The target, Fold protein: MLTEYACTRRELSCIIGNLFTEIEPPCERCGAADVLTISGTTYTGARAVLTVTEHGFTFDGDPAEVARIRERRCLK

The starting antibody Fv: VH: QITLKESGPTLVKPTQTLTLTCTVSGFSVSKNLIHWIRQPPGKALEWLGVINPDGDARYNAAFMSRLTITKDNSKNQVVLTMNNMDPVDTATYYCARFGYWKGKKPYWGQGTLVTVSS VL: DIQMTQSPSSLSASVGDRVTITCKASQDINKWVAWYQQKPGKAPKLLIYDASKRQTGVPDRFSGSGYGTDFTFTISSLQPEDIATYFCQQTFSLPLTFGQGTKLEIK

The predicted pose of the binder on its target:
Amino acid sequence: MLTEYACTRRELSCIIGNLFTEIEPPCERCGAADVLTISGTTYTGARAVLTVTEHGFTFDGDPAEVARIRERRCLK
Amino acid sequence: QITLKESGPTLVKPTQTLTLTCTVSGFSVSKNLIHWIRQPPGKALEWLGVINPDGDARYNAAFMSRLTITKDNSKNQVVLTMNNMDPVDTATYYCARFGYWKGKKPYWGQGTLVTVSS
Amino acid sequence: DIQMTQSPSSLSASVGDRVTITCKASQDINKWVAWYQQKPGKAPKLLIYDASKRQTGVPDRFSGSGYGTDFTFTISSLQPEDIATYFCQQTFSLPLTFGQGTKLEIK
Repeated sequence: MLTEYACTRRELSCIIGNLFTEIEPPCERCGAADVLTISGTTYTGARAVLTVTEHGFTFDGDPAEVARIRERRCLK
Repeated sequence: QITLKESGPTLVKPTQTLTLTCTVSGFSVSKNLIHWIRQPPGKALEWLGVINPDGDARYNAAFMSRLTITKDNSKNQVVLTMNNMDPVDTATYYCARFGYWKGKKPYWGQGTLVTVSS
Repeated sequence: DIQMTQSPSSLSASVGDRVTITCKASQDINKWVAWYQQKPGKAPKLLIYDASKRQTGVPDRFSGSGYGTDFTFTISSLQPEDIATYFCQQTFSLPLTFGQGTKLEIK
């Protein structure tokens, strides 16, 4: 499920750093790497993808994991 | 060489507390998620919980009231504690590191059968 | 909790056959499905993750597909060493949940 978020670049950096425990390296043979996309494993062991946008990010994963990080670690 | 090995009692009486230790070699529990999963004989796998690098644990709500996962980074060990054991808790218990892409292979312990009976 | 309903519960096939196993999620989980092989007395082995990606060292005859709620695991040409129980797992949200398994036998 894809969810869209608006946030500052400071909040985004905090979310990425606390949400992902393991980040999958970019595909070496898939053409230009998408530097705006993070694929990996979250702090709970679930799978997700985060894509940086002009005003925030989109998240393909469980929205509850983002909500917990924003509430507990990355206050607006 | 990466290994995970579960150790602890193989026979537990009803109402007793089970303590299992996952001893990890070849990677650090201070940098990796460690999961606990069990499998009752002939039944599906059940996810019990996970402990993250920071020491924060997340649990399956079905077991949350009697389950604790902790770790000792200096010994590279993760410990499962489950209170008030019942015969329905008889299962093979596994600790595991999940992994998906080429640089992060999954590893499971061999598992330990815990029997709960009088 | 997200339920993963797997079918069939058992399957008998001949060497060389195409085998298909399905899982249905109780809600939309995008592509967040893994498939495991488990042989008796052994821990599960990951074959497929993120619905369709093959784990390193897994033979090409194993494949997966699906999106949303309906997922398919396929063995294109069954080999004798493929006798095992196969499980799906959702990797979308906690608690991580597994299908009940499909026991695969050779005729």

The site ran across the target's T21–P25 and T44–V49 stretches to acidic D60 and D62 and the helical R68 and R73. Binder residues carry H: or L: for the heavy or light chain, target residues have no prefix, and numbering is sequential along each chain. All structures and outcomes were computed, with each verdict resting on a predicted interface's score and none on an experiment.

H:G99->K, in CDR-H3, was predicted to bind far worse than the start. Glycine had made no steady contact, and the lysine mutant could not be placed reliably, so the contacts offered no explanation.

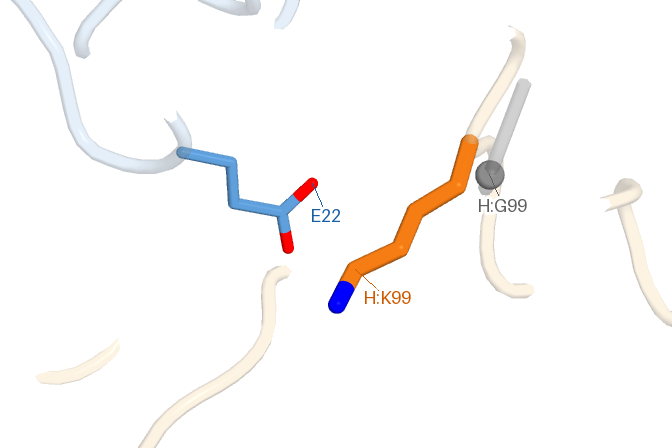
H:G99->K near E22, with the old side chain gray, the new one orange and target residues blue. Dashes in these pictures mark polar contacts in a single prediction; the text follows the consensus of the predictions, so the two can differ.

H:W101->L, also in CDR-H3, was strongly disfavored by the calculation. Tryptophan had lain across E22, I23, E24 and P25, whereas the mutant had no dependable binding mode. Leucine was probably too small to cover that stretch.

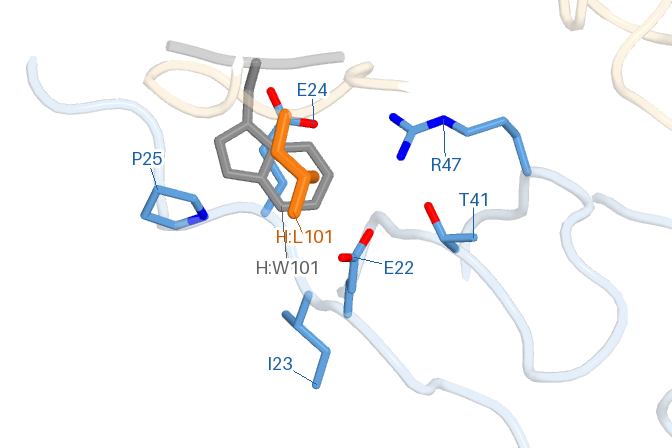
H:W101->L with E22–P25, T41 and R47.

The CDR-L3 swap L:T91->S was far inferior by the score. Threonine had packed against R47 and shared a backbone-to-backbone hydrogen bond with it. Serine left the docking uncertain, perhaps because the missing methyl group had helped seat the loop.

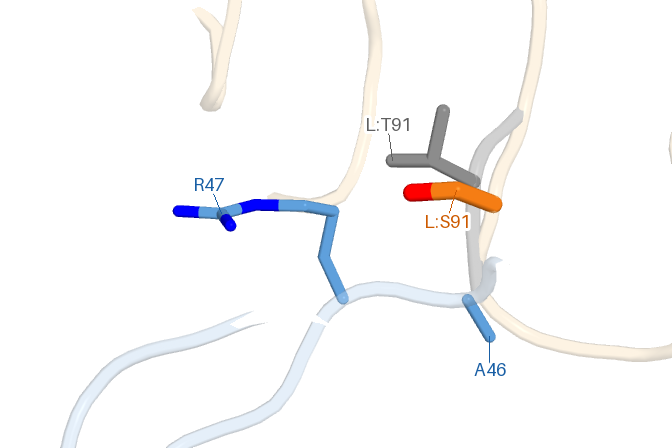
L:T91->S overlaid on the earlier design's pose, beside A46 and R47.

Together, H:D54->K in CDR-H2 and H:G99->K were computed to be favorable, and the pair became the current lead. H:54 traded a salt bridge with R73 for packing against Y43. H:N52 and H:P53 also settled against Y43, the former hydrogen-bonding to its backbone. H:K99 packed against E22 and took over the salt bridge that H:K104 had made to it. Since H:G99->K alone had fared badly, its effect apparently depended on H:54.

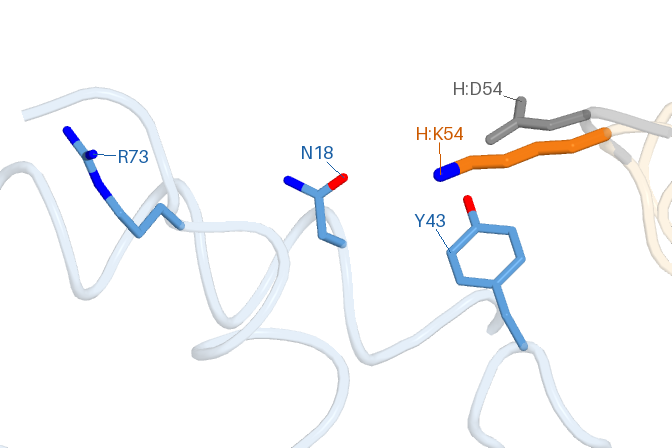
H:D54->K with N18, Y43 and R73.

Combining H:P53->W with L:F92->R was predicted to be highly deleterious relative to that lead. The CDR-H2 proline had rested against T21 and Y43, and the CDR-L3 phenylalanine against G61 and D62. No trustworthy complex emerged, and either the added bulk or the new charge could have been responsible.

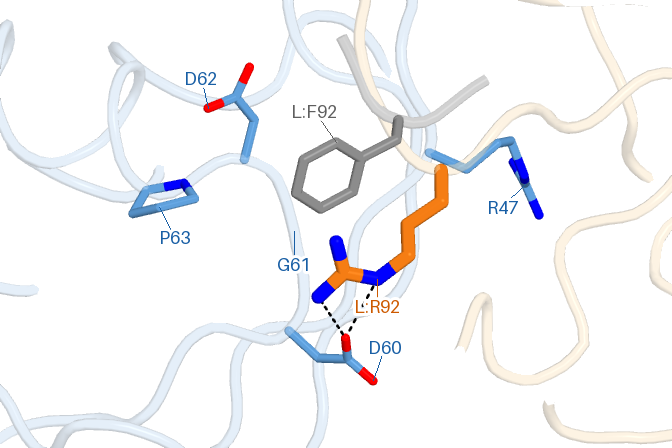
L:F92->R with R47 and D60–P63.

The double mutant L:F92->G plus L:L94->Y was predicted to bind much worse. The old side chains had covered G61, D62 and T44, while the new ones could not be located with confidence. Losing the phenylalanine ring was a plausible cost, but the swaps were not separated.

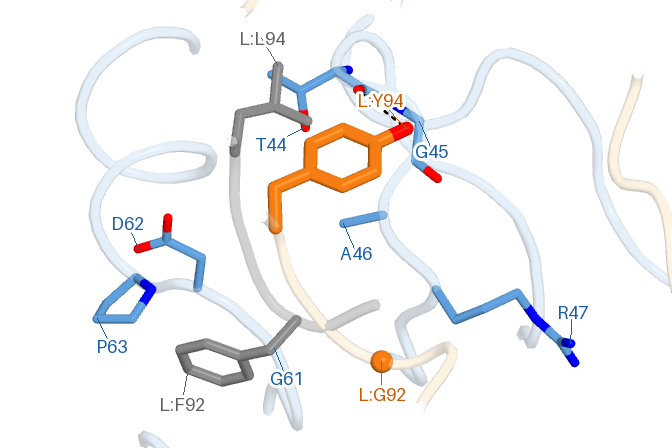
L:F92->G and L:L94->Y with T44–R47 and G61–P63.

H:L33->F with H:V50->A was computed to be very unfavorable. The CDR-H1 leucine had fitted against T21 and G45, and the CDR-H2 valine had only grazed T44. The mutant's placement was unresolved, suggesting that shrinking one side chain did not make room for enlarging the other.

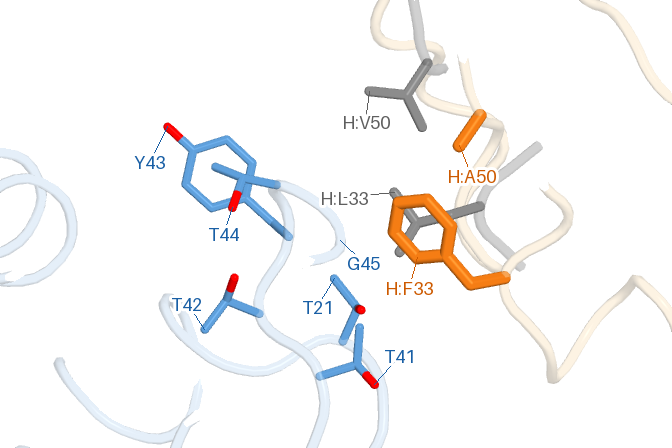
H:L33->F and H:V50->A with T21 and T41–G45.

L:T91->P was inferior to the current lead by the score. Proline kept both the packing and the backbone hydrogen bond with R47, while L:S93 went from packing against D62 to hydrogen-bonding with it. These small shifts did not clearly account for the loss.

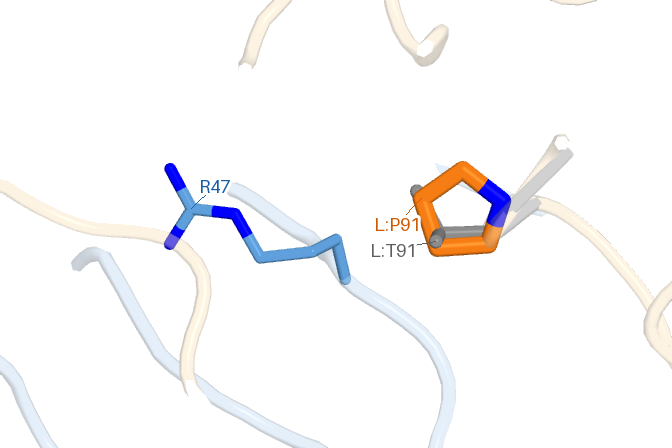
L:T91->P beside R47.

In CDR-L1, L:W32->K was heavily disfavored. Tryptophan had spanned R47, A48, V49 and D60 and hydrogen-bonded to D60, but the mutant gave no credible pose. Although lysine could in principle pair with D60, it probably could not replace the broad, flat ring.

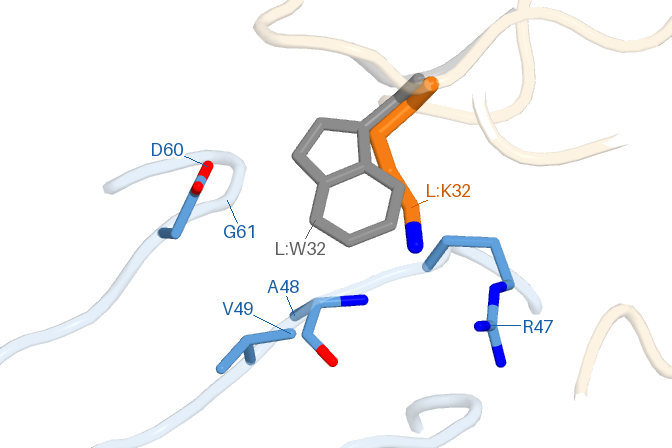
L:W32->K overlaid on the earlier design's pose, with R47–V49, D60 and G61.

H:R58->Y, in CDR-H2, was predicted to bind better and was carried forward. Arginine had sat close to the equally positive R68, whereas tyrosine packed against Y43 and T44, likely adding contact while easing repulsion. Its neighbors shifted too: H:N52, H:P53 and H:K54 stopped packing against Y43, H:K54 gained a hydrogen bond to N18 but approached the like-charged R73, and H:D56 formed a salt bridge with R73.

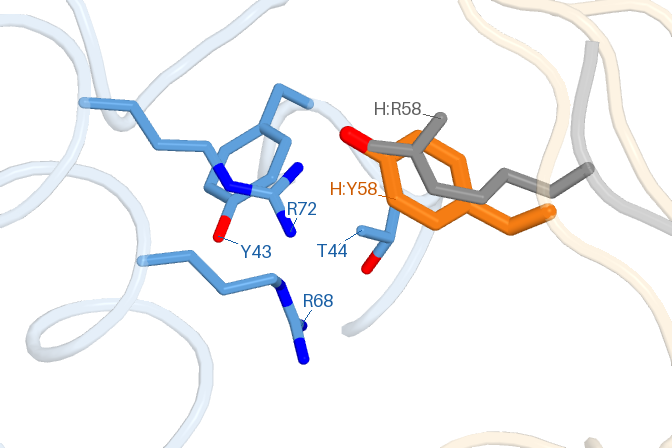
H:R58->Y with Y43, T44, R68 and R72.

The CDR-H3 swap H:Y100->L was computed to be unfavorable. Tyrosine had leaned on R47, which leucine hardly reached, and a new contact between H:W101 and G40 did not compensate. An aromatic face probably suited the arginine better.

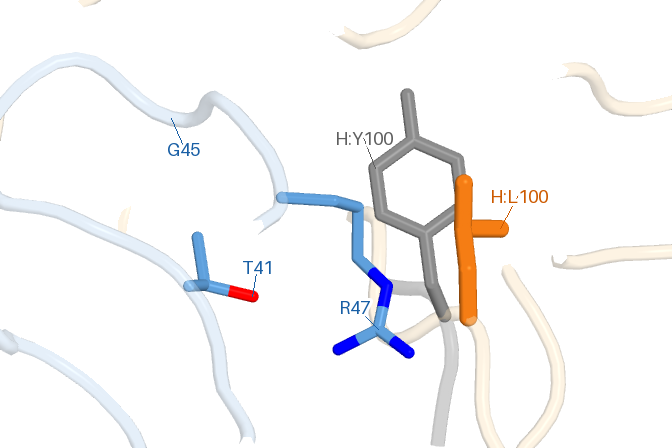
H:Y100->L with T41, G45 and R47.

For H:L33->D, predicted binding was far worse. Leucine had touched T21, T44 and G45 in the current lead, and aspartate yielded no reliable arrangement. Burying a charge against those uncharged residues was likely costly.

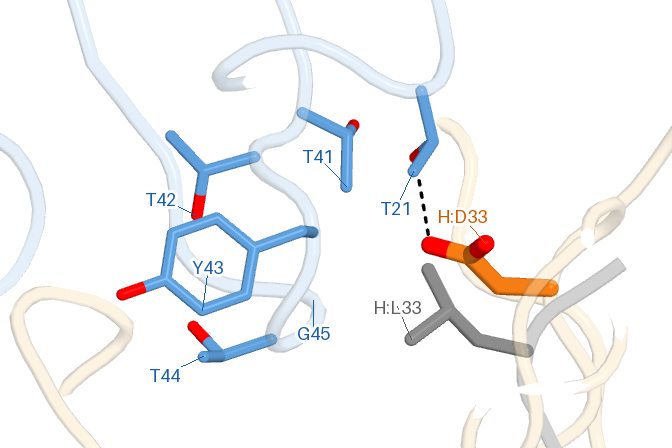
H:L33->D with T21 and T41–G45.

L:L94->F, in CDR-L3, was superior by the score and became the current lead. Phenylalanine retained the contact with T44 and also reached R68, while H:V50 now packed against T44. The larger ring seemed to bridge the target's loop and helix where leucine had fallen short.

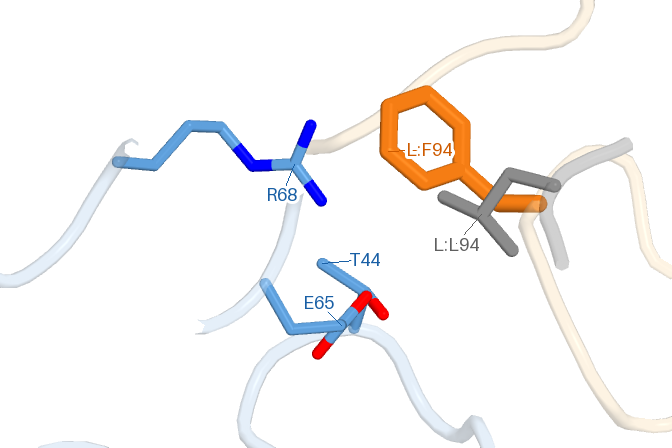
L:L94->F with T44, E65 and R68.

Pairing H:L33->N with the framework swap L:Y49->D was predicted to be deleterious. Asparagine replaced leucine's packing against T21 and G45 with a hydrogen bond to T21, plus packing and a backbone hydrogen bond with E22. H:N52 gained contact with T21, but the H:K54–N18 hydrogen bond and the H:D56–R73 and H:K99–E22 salt bridges disappeared. L:49 had no steady contact before or after, though an indirect effect could not be excluded.

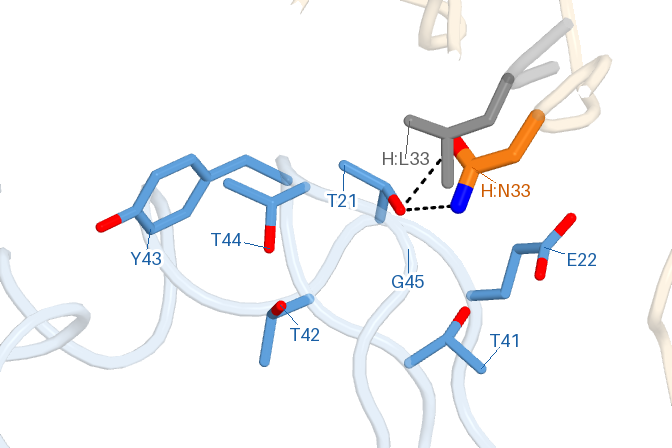
H:L33->N with T21, E22 and T41–G45.

H:L33->A was disfavored by the calculation. Alanine gave up the contacts with T21 and G45, presumably being too short, and L:L96 picking up G45 did not make good the loss.

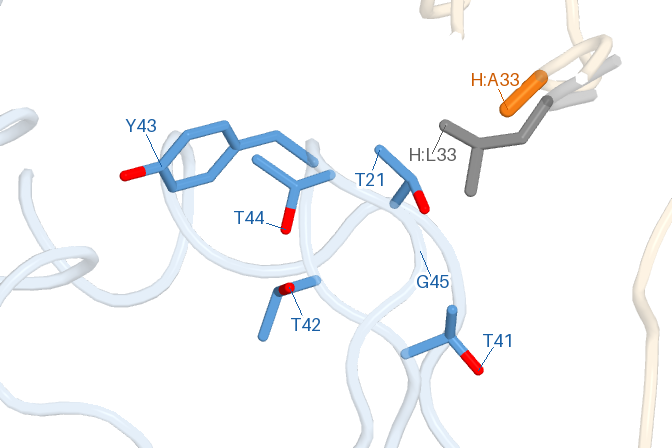
H:L33->A with T21 and T41–G45.

H:L33->V came out far inferior by the score. Valine kept T21 but lost G45, and H:N52 lost its hydrogen bond to the Y43 backbone. Because the smaller alanine had cost less, branching next to the backbone may have mattered beyond reach alone.

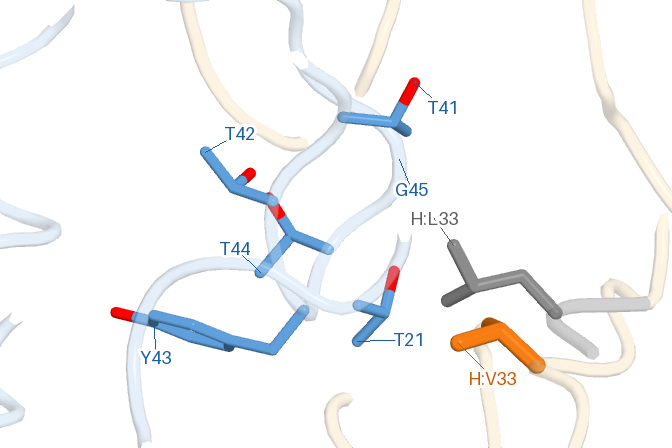
H:L33->V with T21 and T41–G45.

The H:Y58->N mutant was computed to be strongly unfavorable. Asparagine only brushed Y43 and T44, where tyrosine had packed, and the H:N52–Y43 and H:K54–N18 hydrogen bonds vanished, although L:L96 gained contact with A46. This suggested that the ring itself supported CDR-H2 and that being uncharged was not enough.

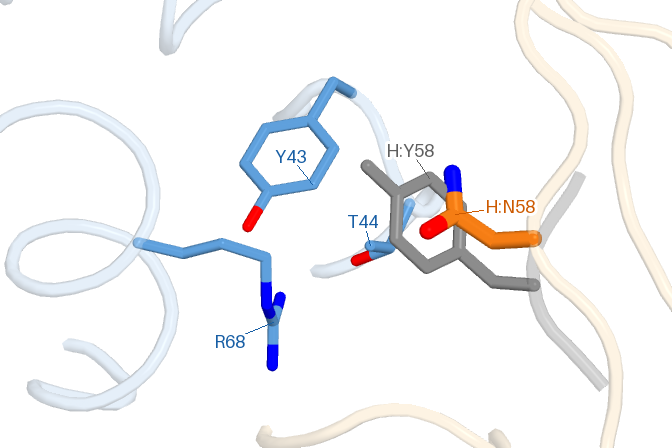
H:Y58->N with Y43, T44 and R68.

H:K99->L was predicted to be roughly neutral, and lysine stayed. Leucine lost the salt bridge and made only marginal contact with E22, so that charge pair apparently contributed little in this background.

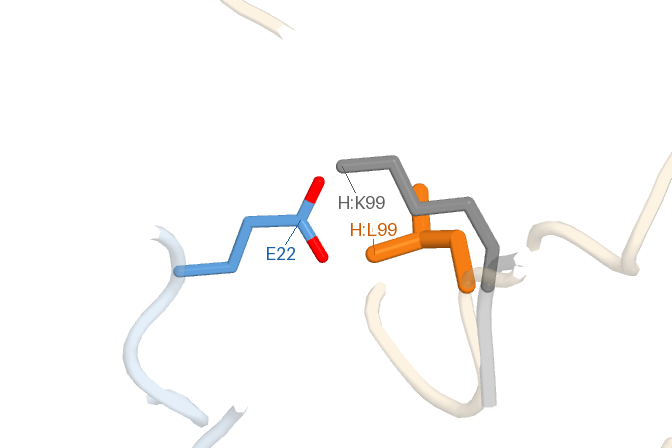
H:K99->L beside E22.

The best design overall carried H:D54->K, H:R58->Y, H:G99->K and L:L94->F. It was predicted to bind far better than the start, with a confidently modelled interface.

Its sequence: VH: QITLKESGPTLVKPTQTLTLTCTVSGFSVSKNLIHWIRQPPGKALEWLGVINPKGDAYYNAAFMSRLTITKDNSKNQVVLTMNNMDPVDTATYYCARFKYWKGKKPYWGQGTLVTVSS VL: DIQMTQSPSSLSASVGDRVTITCKASQDINKWVAWYQQKPGKAPKLLIYDASKRQTGVPDRFSGSGYGTDFTFTISSLQPEDIATYFCQQTFSFPLTFGQGTKLEIK

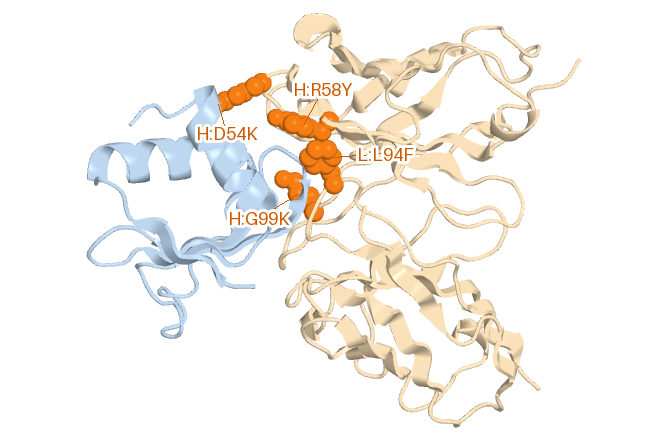
The final complex, with the target pale blue, the binder pale orange and side chains that differ from the start as orange spheres.

Against this target, the predictions favored broad aromatic contacts: H:W101 across E22–P25, H:Y100 on R47, L:W32 over R47–V49 and D60, H:Y58 on Y43 and T44, and L:F94 between T44 and R68. L:F92 on G61 and D62 probably belonged with them, though it was only changed in pairs. They also favored leucine at H:33 and threonine at L:91, where even conservative swaps were costly. Lysine at H:54 was favored alongside lysine at H:99, a position that later accepted leucine equally well. The changes to avoid, by these calculations, were replacing the interface rings with non-aromatic side chains, shortening or charging H:33, facing R68 with arginine at H:58, and introducing H:K99 on its own.